Student: The target is the transcription antitermination protein RfaH from Bacteroidota: MNFIIGWYILYVKSRCEKKVYESLKDISLESFLPQTKTIKQWSDRKKIIVKPLFPSYVFVNVNSSLEFHKALSVNGACTYIRFGKEYARVTEKEINQLKLLIGDKNISDIETHAELPKIGEVKKITYGPLNGLDCEIIKADNHNKIIVRIDSLQQNIMATIPSYILSKTSII

The starting binder is a nanobody: EVQLQASGGGLVQAGGSLRLSCAASRSLYNAILMGWYRQAPGKQRELVASIFSNGYLDYPDSVKGRFAISRDNAENTVYLQMNSLKPEDTAVYYCNTKWPPGREFWGQGTQVTVSS

Folding the sequences together gives this model.
Amino acid sequence: MNFIIGWYILYVKSRCEKKVYESLKDISLESFLPQTKTIKQWSDRKKIIVKPLFPSYVFVNVNSSLEFHKALSVNGACTYIRFGKEYARVTEKEINQLKLLIGDKNISDIETHAELPKIGEVKKITYGPLNGLDCEIIKADNHNKIIVRIDSLQQNIMATIPSYILSKTSII
Amino acid sequence: EVQLQASGGGLVQAGGSLRLSCAASRSLYNAILMGWYRQAPGKQRELVASIFSNGYLDYPDSVKGRFAISRDNAENTVYLQMNSLKPEDTAVYYCNTKWPPGREFWGQGTQVTVSS
Repeated sequence: MNFIIGWYILYVKSRCEKKVYESLKDISLESFLPQTKTIKQWSDRKKIIVKPLFPSYVFVNVNSSLEFHKALSVNGACTYIRFGKEYARVTEKEINQLKLLIGDKNISDIETHAELPKIGEVKKITYGPLNGLDCEIIKADNHNKIIVRIDSLQQNIMATIPSYILSKTSII
Repeated sequence: EVQLQASGGGLVQAGGSLRLSCAASRSLYNAILMGWYRQAPGKQRELVASIFSNGYLDYPDSVKGRFAISRDNAENTVYLQMNSLKPEDTAVYYCNTKWPPGREFWGQGTQVTVSS
């Protein structure tokens, strides 16, 4: 059976996502750990908590069967995710969509949803910091919610963005 | 939706053995892992064994060498063999399964009581 090059999903032990990500870098494997920032309310303060967008997931860009097995040798790596008989792969476009989404400083309230009905038409943002992002848009009075669908993960990402990012000049 | 039914608990003397079973309502082929957790009165639920889709096994030090998790995919059943039981193993034991893309299902508990 021929090996297929691309992005795979490495499932790791709980709370080992960062360690595995760094270990993969140390053995020269291209990897991606999407993280989000969440504000946690303490009694008289707010603290910013950084956590994985997909708990226990680390993405690895694998260029050979040797690299595929090498990634599993990292302490804390457990298995690759499968959907059916095949290991799940994520497209380069989907990886880039995730990078756009988590890289924007003004996006808030990022959540993942395994099942989320289609809400509206998919639009492409063509201007500004989210240029290239494909999303569904739910308009509200003072803010907009977007849905980014990552079909290869069977996951949907909801986020809140400032109204100015979705001005008429930034969407086709 | 996956329903899990745990069974096989009971009363046993210290040093004894028990085998727990967890029957799933559907095939476990696509599960990421199956696990066993336990919760003693007044304590938080803790992991005692996991078996991953590729056969990788994970145990905390407290049970390593005494407990063994296994599965029978044909019967959609996961087992926990518990040997050399100690009174501190007394707890309600729960089975659990995790599925992509982040779904988690829990069974009802089965009581294990280890007398001194």

Which site are we considering?

Tutor: A mostly strand-and-loop surface including the target's Tyr11 to Ser14, Tyr57, Gly76 to Phe83, Glu115 and Gln155. Numbering is sequential along each chain. All structures and binding effects here are computed, and none has been tested experimentally. Each candidate is compared with the reference, the best design so far. Initially that is the starting nanobody, which has no reliable pose.

Student: How do the binder mutations tyrosine 29 to tryptophan, asparagine 54 to proline and proline 100 to asparagine together alter the interaction?

Tutor: The predicted interaction is diminished. They span all three binding loops, CDR1 to CDR3, and with no dependable pose, none can be singled out.

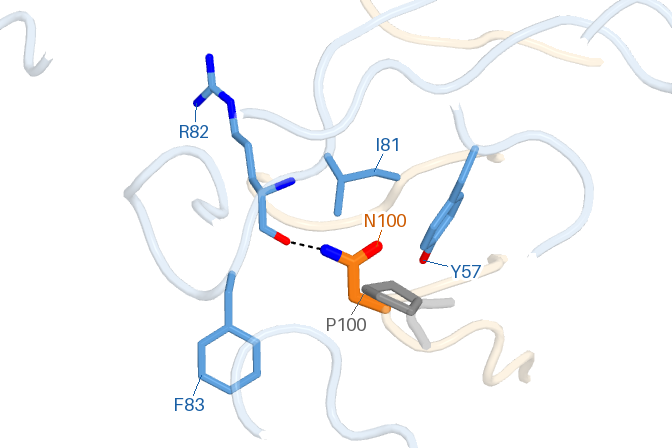
Proline 100 to asparagine near target Tyr57, Ile81, Arg82 and Phe83, with the old side chain gray, the new orange and target residues blue. Here and below, any dashes link polar atoms that lie close in one sampled model; the text goes by what most predictions agree on, which may be fewer bonds.

Student: Should I expect lysine 98 to phenylalanine to leave binding intact, or change it?

Tutor: Expect a change for the worse. CDR3 trades a positive charge for an aromatic ring, and the pose stays uncertain.

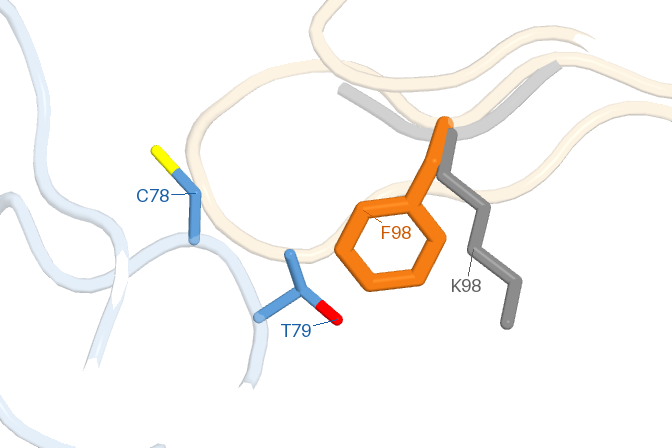
Lysine 98 to phenylalanine by target Cys78 and Thr79, with the old binder overlaid on the new pose.

Student: Does asparagine 54 to isoleucine favour binding or disfavour it?

Tutor: Disfavours it, in the model. This CDR2 position loses its polar amide, but there are no trustworthy contacts to explain the result.

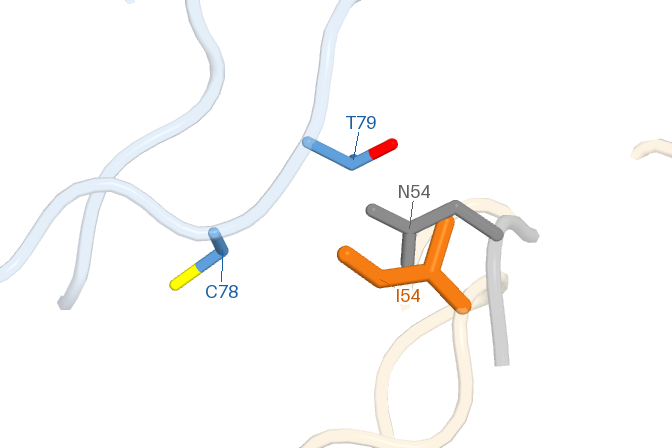
Asparagine 54 to isoleucine near target Cys78 and Thr79.

Student: How does asparagine 54 to arginine look?

Tutor: Poor; predicted binding deteriorates, again without a settled pose. Neither a branched hydrocarbon nor a long, charged side chain improves on asparagine.

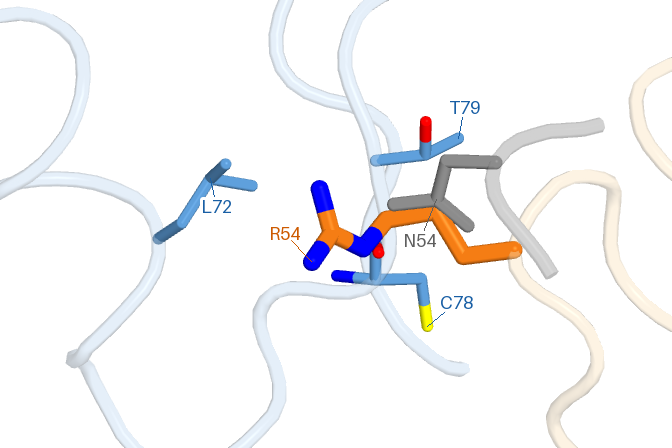
Asparagine 54 to arginine near target Leu72, Cys78 and Thr79.

Student: What does phenylalanine 52 to leucine do to the interaction?

Tutor: It weakens the modelled interaction. CDR2 keeps a hydrophobic residue but loses a flat ring, which may matter, though the pose remains unresolved.

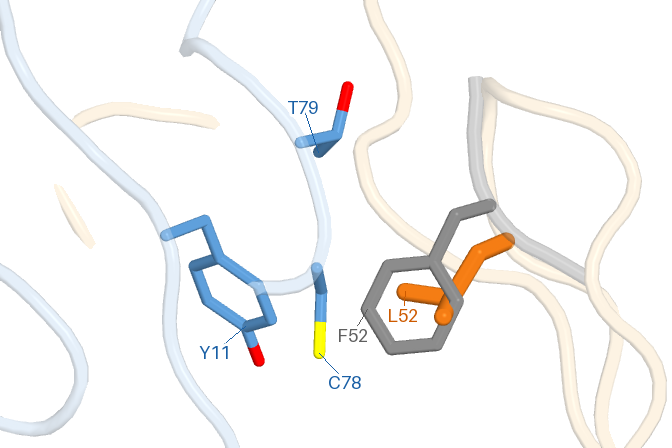
Phenylalanine 52 to leucine near target Tyr11, Cys78 and Thr79.

Student: Would leucine 33 to tyrosine change binding?

Tutor: Yes, for the worse, by prediction. The bulkier CDR1 side chain brings no credible pose, so the cause is unclear.

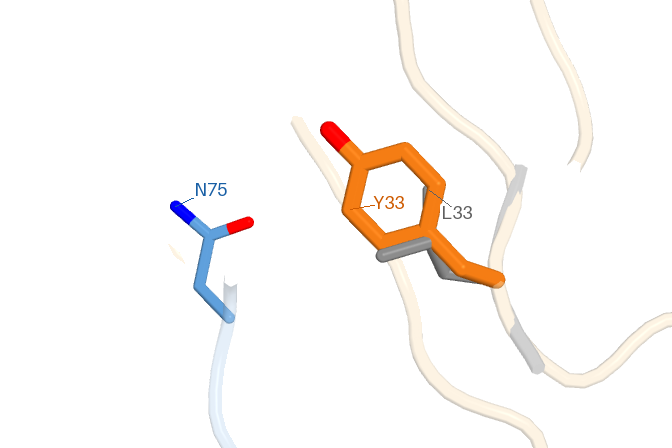
Leucine 33 to tyrosine by target Asn75, with the old binder overlaid on the new pose.

Student: Does tyrosine 56 to valine favour binding?

Tutor: It is predicted to disfavour it. Replacing this CDR2 ring with a small, branched side chain leaves the placement uncertain.

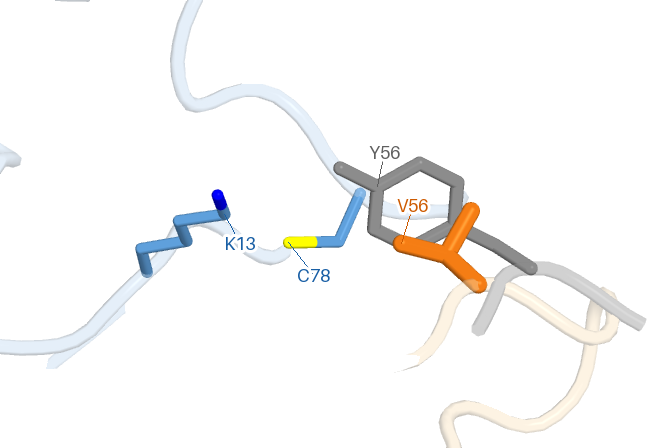
Tyrosine 56 to valine near target Lys13 and Cys78.

Student: How does tyrosine 56 to asparagine look?

Tutor: Promising: predicted binding improves, and this becomes the reference. A credible pose appears, with Asn56 hydrogen-bonded to the backbone of target Cys78. Valine's side chain cannot make that bond, so the amide plausibly helps seat the loop.

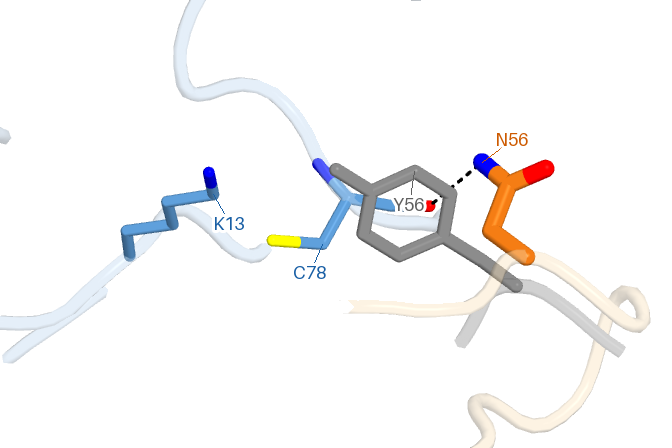
Tyrosine 56 to asparagine near target Lys13 and Cys78.

Student: How does isoleucine 32 to leucine alter the interaction?

Tutor: The computed interaction is greatly diminished. Ile32 in CDR1 rests against the target's Tyr11 and Ile81; with leucine, the pose becomes unreliable. These side chains differ only in branching, suggesting that shape matters in this particular arrangement.

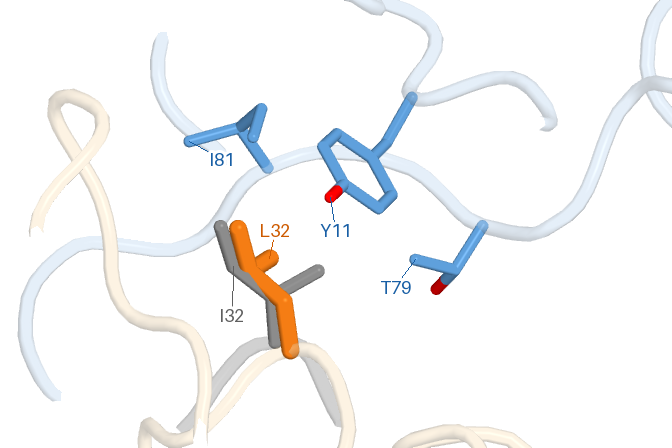
Isoleucine 32 to leucine near target Tyr11, Thr79 and Ile81.

Student: Should I expect leucine 28 to isoleucine, tyrosine 29 to serine and lysine 98 to glutamate to leave binding intact?

Tutor: Expect it to worsen sharply, with no dependable pose. In the reference, Tyr29 hydrogen-bonds to target Arg82 and lies against both Arg82 and Lys85. Lys98 only grazes target Tyr11, and Leu28 has no consistent contact. Losing the ring is a plausible cause, but the charge reversal or the change at 28 could contribute.

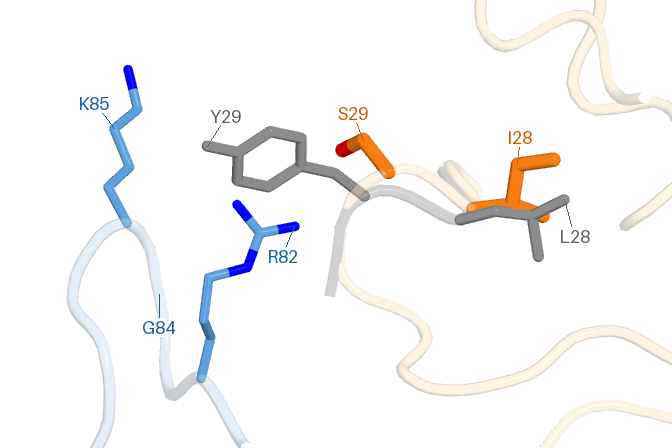
Tyrosine 29 to serine and leucine 28 to isoleucine, overlaid on the earlier pose by target Arg82, Gly84 and Lys85.

Student: Does glycine 102 to leucine favour binding or disfavour it?

Tutor: Neither, it seems from the prediction, so the reference stays. Gly102 in CDR3 has no lasting contact, whereas leucine reaches the target's Phe54, Pro55 and Tyr57. However, binder Pro101 loses its backbone hydrogen bond to Tyr57, and the two effects may cancel.

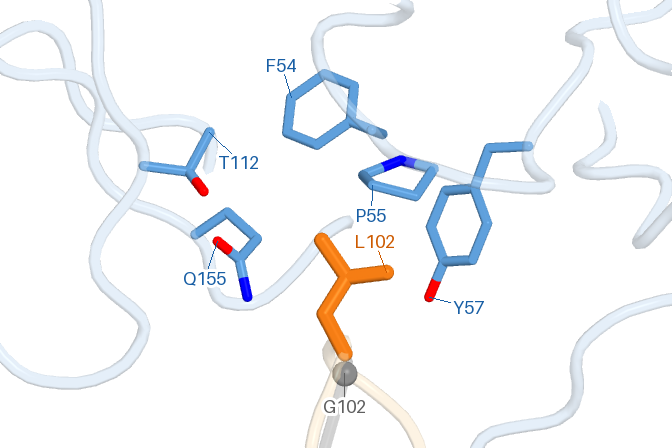
Glycine 102 to leucine near target Phe54, Pro55 and Tyr57.

Student: How do leucine 33 to valine, lysine 98 to arginine and proline 100 to isoleucine look together?

Tutor: Very poor; predicted binding deteriorates steeply and the pose is lost. Leu33 sits against target Tyr11, which Lys98 brushes, while Pro100 lies on target Ile81 and Phe83. Each mutation keeps the residue's broad chemistry but changes its shape, and their effects cannot be separated.

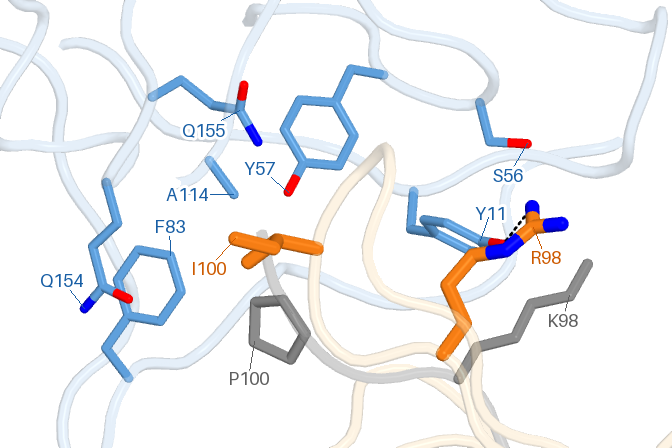
Proline 100 to isoleucine and lysine 98 to arginine near target Tyr11, Tyr57 and Phe83.

Student: How do isoleucine 32 to leucine, phenylalanine 52 to tyrosine and serine 53 to isoleucine alter the interaction?

Tutor: The predicted interaction is enhanced, and all three carry forward. Phe52 lies against the target's Tyr11, Cys78 and Thr79; Tyr52 meets Tyr11, Lys13 and Cys78 and hydrogen-bonds to the Ser14 backbone, presumably through its added hydroxyl. Position 53 trades a hydrogen bond with target Thr79 for packing against it. Leu32 keeps isoleucine's partners, Tyr11 and Ile81.

Elsewhere, binder Asn54 gains contact with Cys78 and Pro101 with Phe83, while Tyr29 loses its hydrogen bonds to Arg82 and its contact with Lys85. No single mutation can take the credit. Leucine 32 fares badly alone, so its fit apparently depends on the accompanying changes.

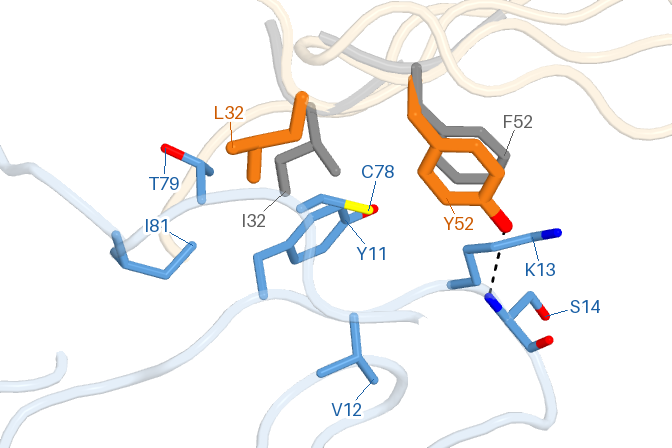
Phenylalanine 52 to tyrosine and isoleucine 32 to leucine by target Tyr11, Lys13, Ser14 and Ile81, with the old binder overlaid on the new pose.

Student: Would asparagine 56 to phenylalanine leave binding intact, or change it?

Tutor: Change it for the better, in the model, giving a new reference. By now Asn56 merely skims target Lys13, without its earlier bond to Cys78. Phenylalanine spreads across Lys13, Gly76 and Cys78, probably covering surface the amide leaves open. Since asparagine beats the similar tyrosine ring in the starting design, the preference here may depend on how CDR2 is seated.

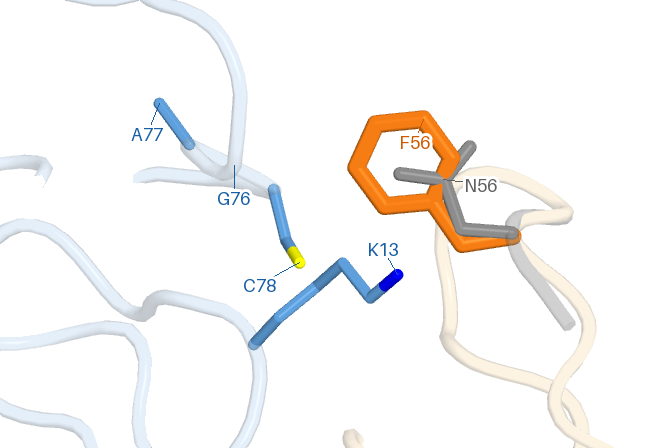
Asparagine 56 to phenylalanine near target Lys13, Gly76 and Cys78.

Student: Does proline 101 to glycine favour binding?

Tutor: It favours predicted binding strongly, and becomes the reference. Pro101 contacts the target's Phe83 and Gln154, with a backbone hydrogen bond to Gln155. Glycine gives up that packing, keeps the bond and adds another to Tyr57. Its flexibility and backbone NH, which proline lacks, may let CDR3 align better with these polar partners.

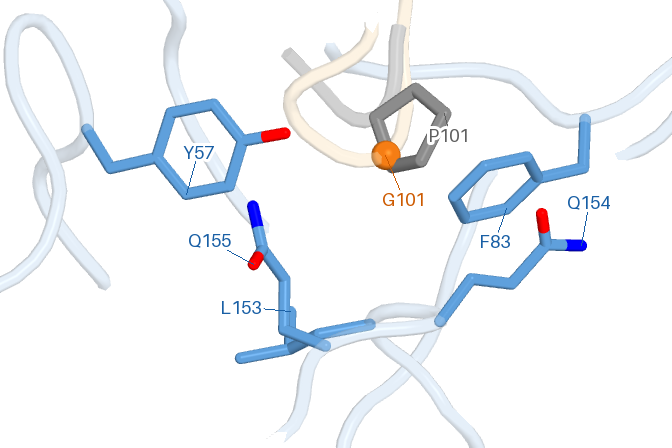
Proline 101 to glycine near target Tyr57, Phe83, Gln154 and Gln155.

Student: How does tyrosine 52 to alanine look?

Tutor: Very poor; computed binding falls sharply, and no reliable pose remains. A methyl group can replace neither the ring against target Tyr11, Lys13 and Cys78 nor the hydrogen bond to Ser14. Together with the leucine result, this suggests an aromatic anchor.

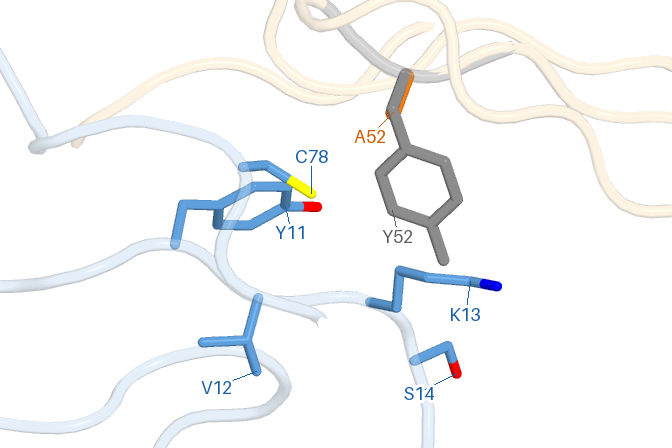
Tyrosine 52 to alanine, overlaid on the earlier pose by target Tyr11, Lys13, Ser14 and Cys78.

Student: What does proline 100 to glutamate do to the interaction?

Tutor: It greatly diminishes the predicted interaction and unsettles the pose. Pro100 lies against target Phe83. Glutamate probably suits that nonpolar face badly, and it also removes proline's restraint on the loop.

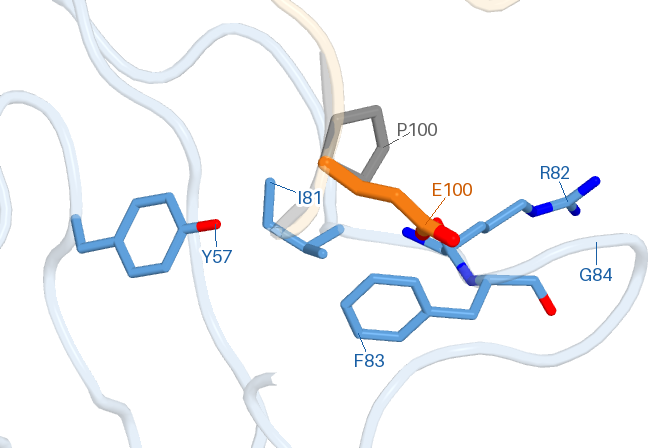
Proline 100 to glutamate near target Ile81, Arg82 and Phe83.

Student: Which design comes out best overall?

Tutor: The one carrying Leu32, Tyr52, Ile53, Phe56 and Gly101. It has a confidently modelled interface and is predicted to bind far better than the start: EVQLQASGGGLVQAGGSLRLSCAASRSLYNALLMGWYRQAPGKQRELVASIYINGFLDYPDSVKGRFAISRDNAENTVYLQMNSLKPEDTAVYYCNTKWPGGREFWGQGTQVTVSS

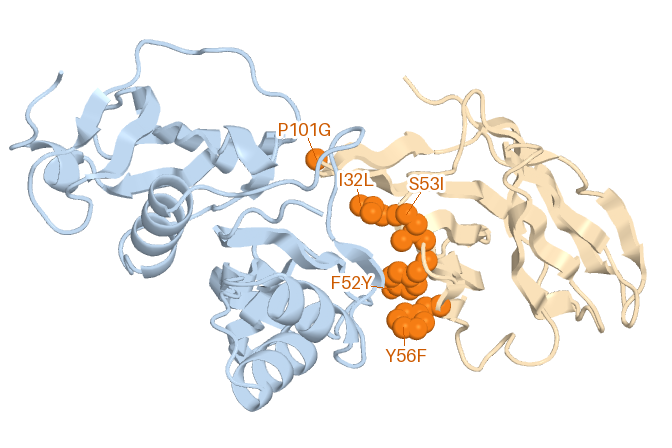
The final complex, with the target pale blue, the binder pale orange and side chains that differ from the start as orange spheres.

Student: So what does this target want from a binder?

Tutor: The predictions favour an aromatic, largely nonpolar CDR2. Tyr52 covers the target's Tyr11, Lys13 and Cys78 while bonding to the Ser14 backbone, and Phe56 covers Lys13, Gly76 and Cys78. Between them, Ile53 meets Thr79 and Asn54 meets Cys78. CDR1 supplies an aliphatic residue at 32 against Tyr11 and Ile81, with leucine favoured only alongside the changes at 52 and 53.

In CDR3, they favour Pro100 against target Phe83, followed by a flexible Gly101 whose backbone bonds to Tyr57 and Gln155. Binder Arg103 forms a salt bridge with target Glu115, although no candidate probes its importance.

They argue against removing the ring at 52 or putting glutamate at 100 and, less firmly because those poses are uncertain, against isoleucine or arginine at 54 and valine at 56. Extra packing at 102 brings no predicted gain when it costs the neighbouring backbone hydrogen bond.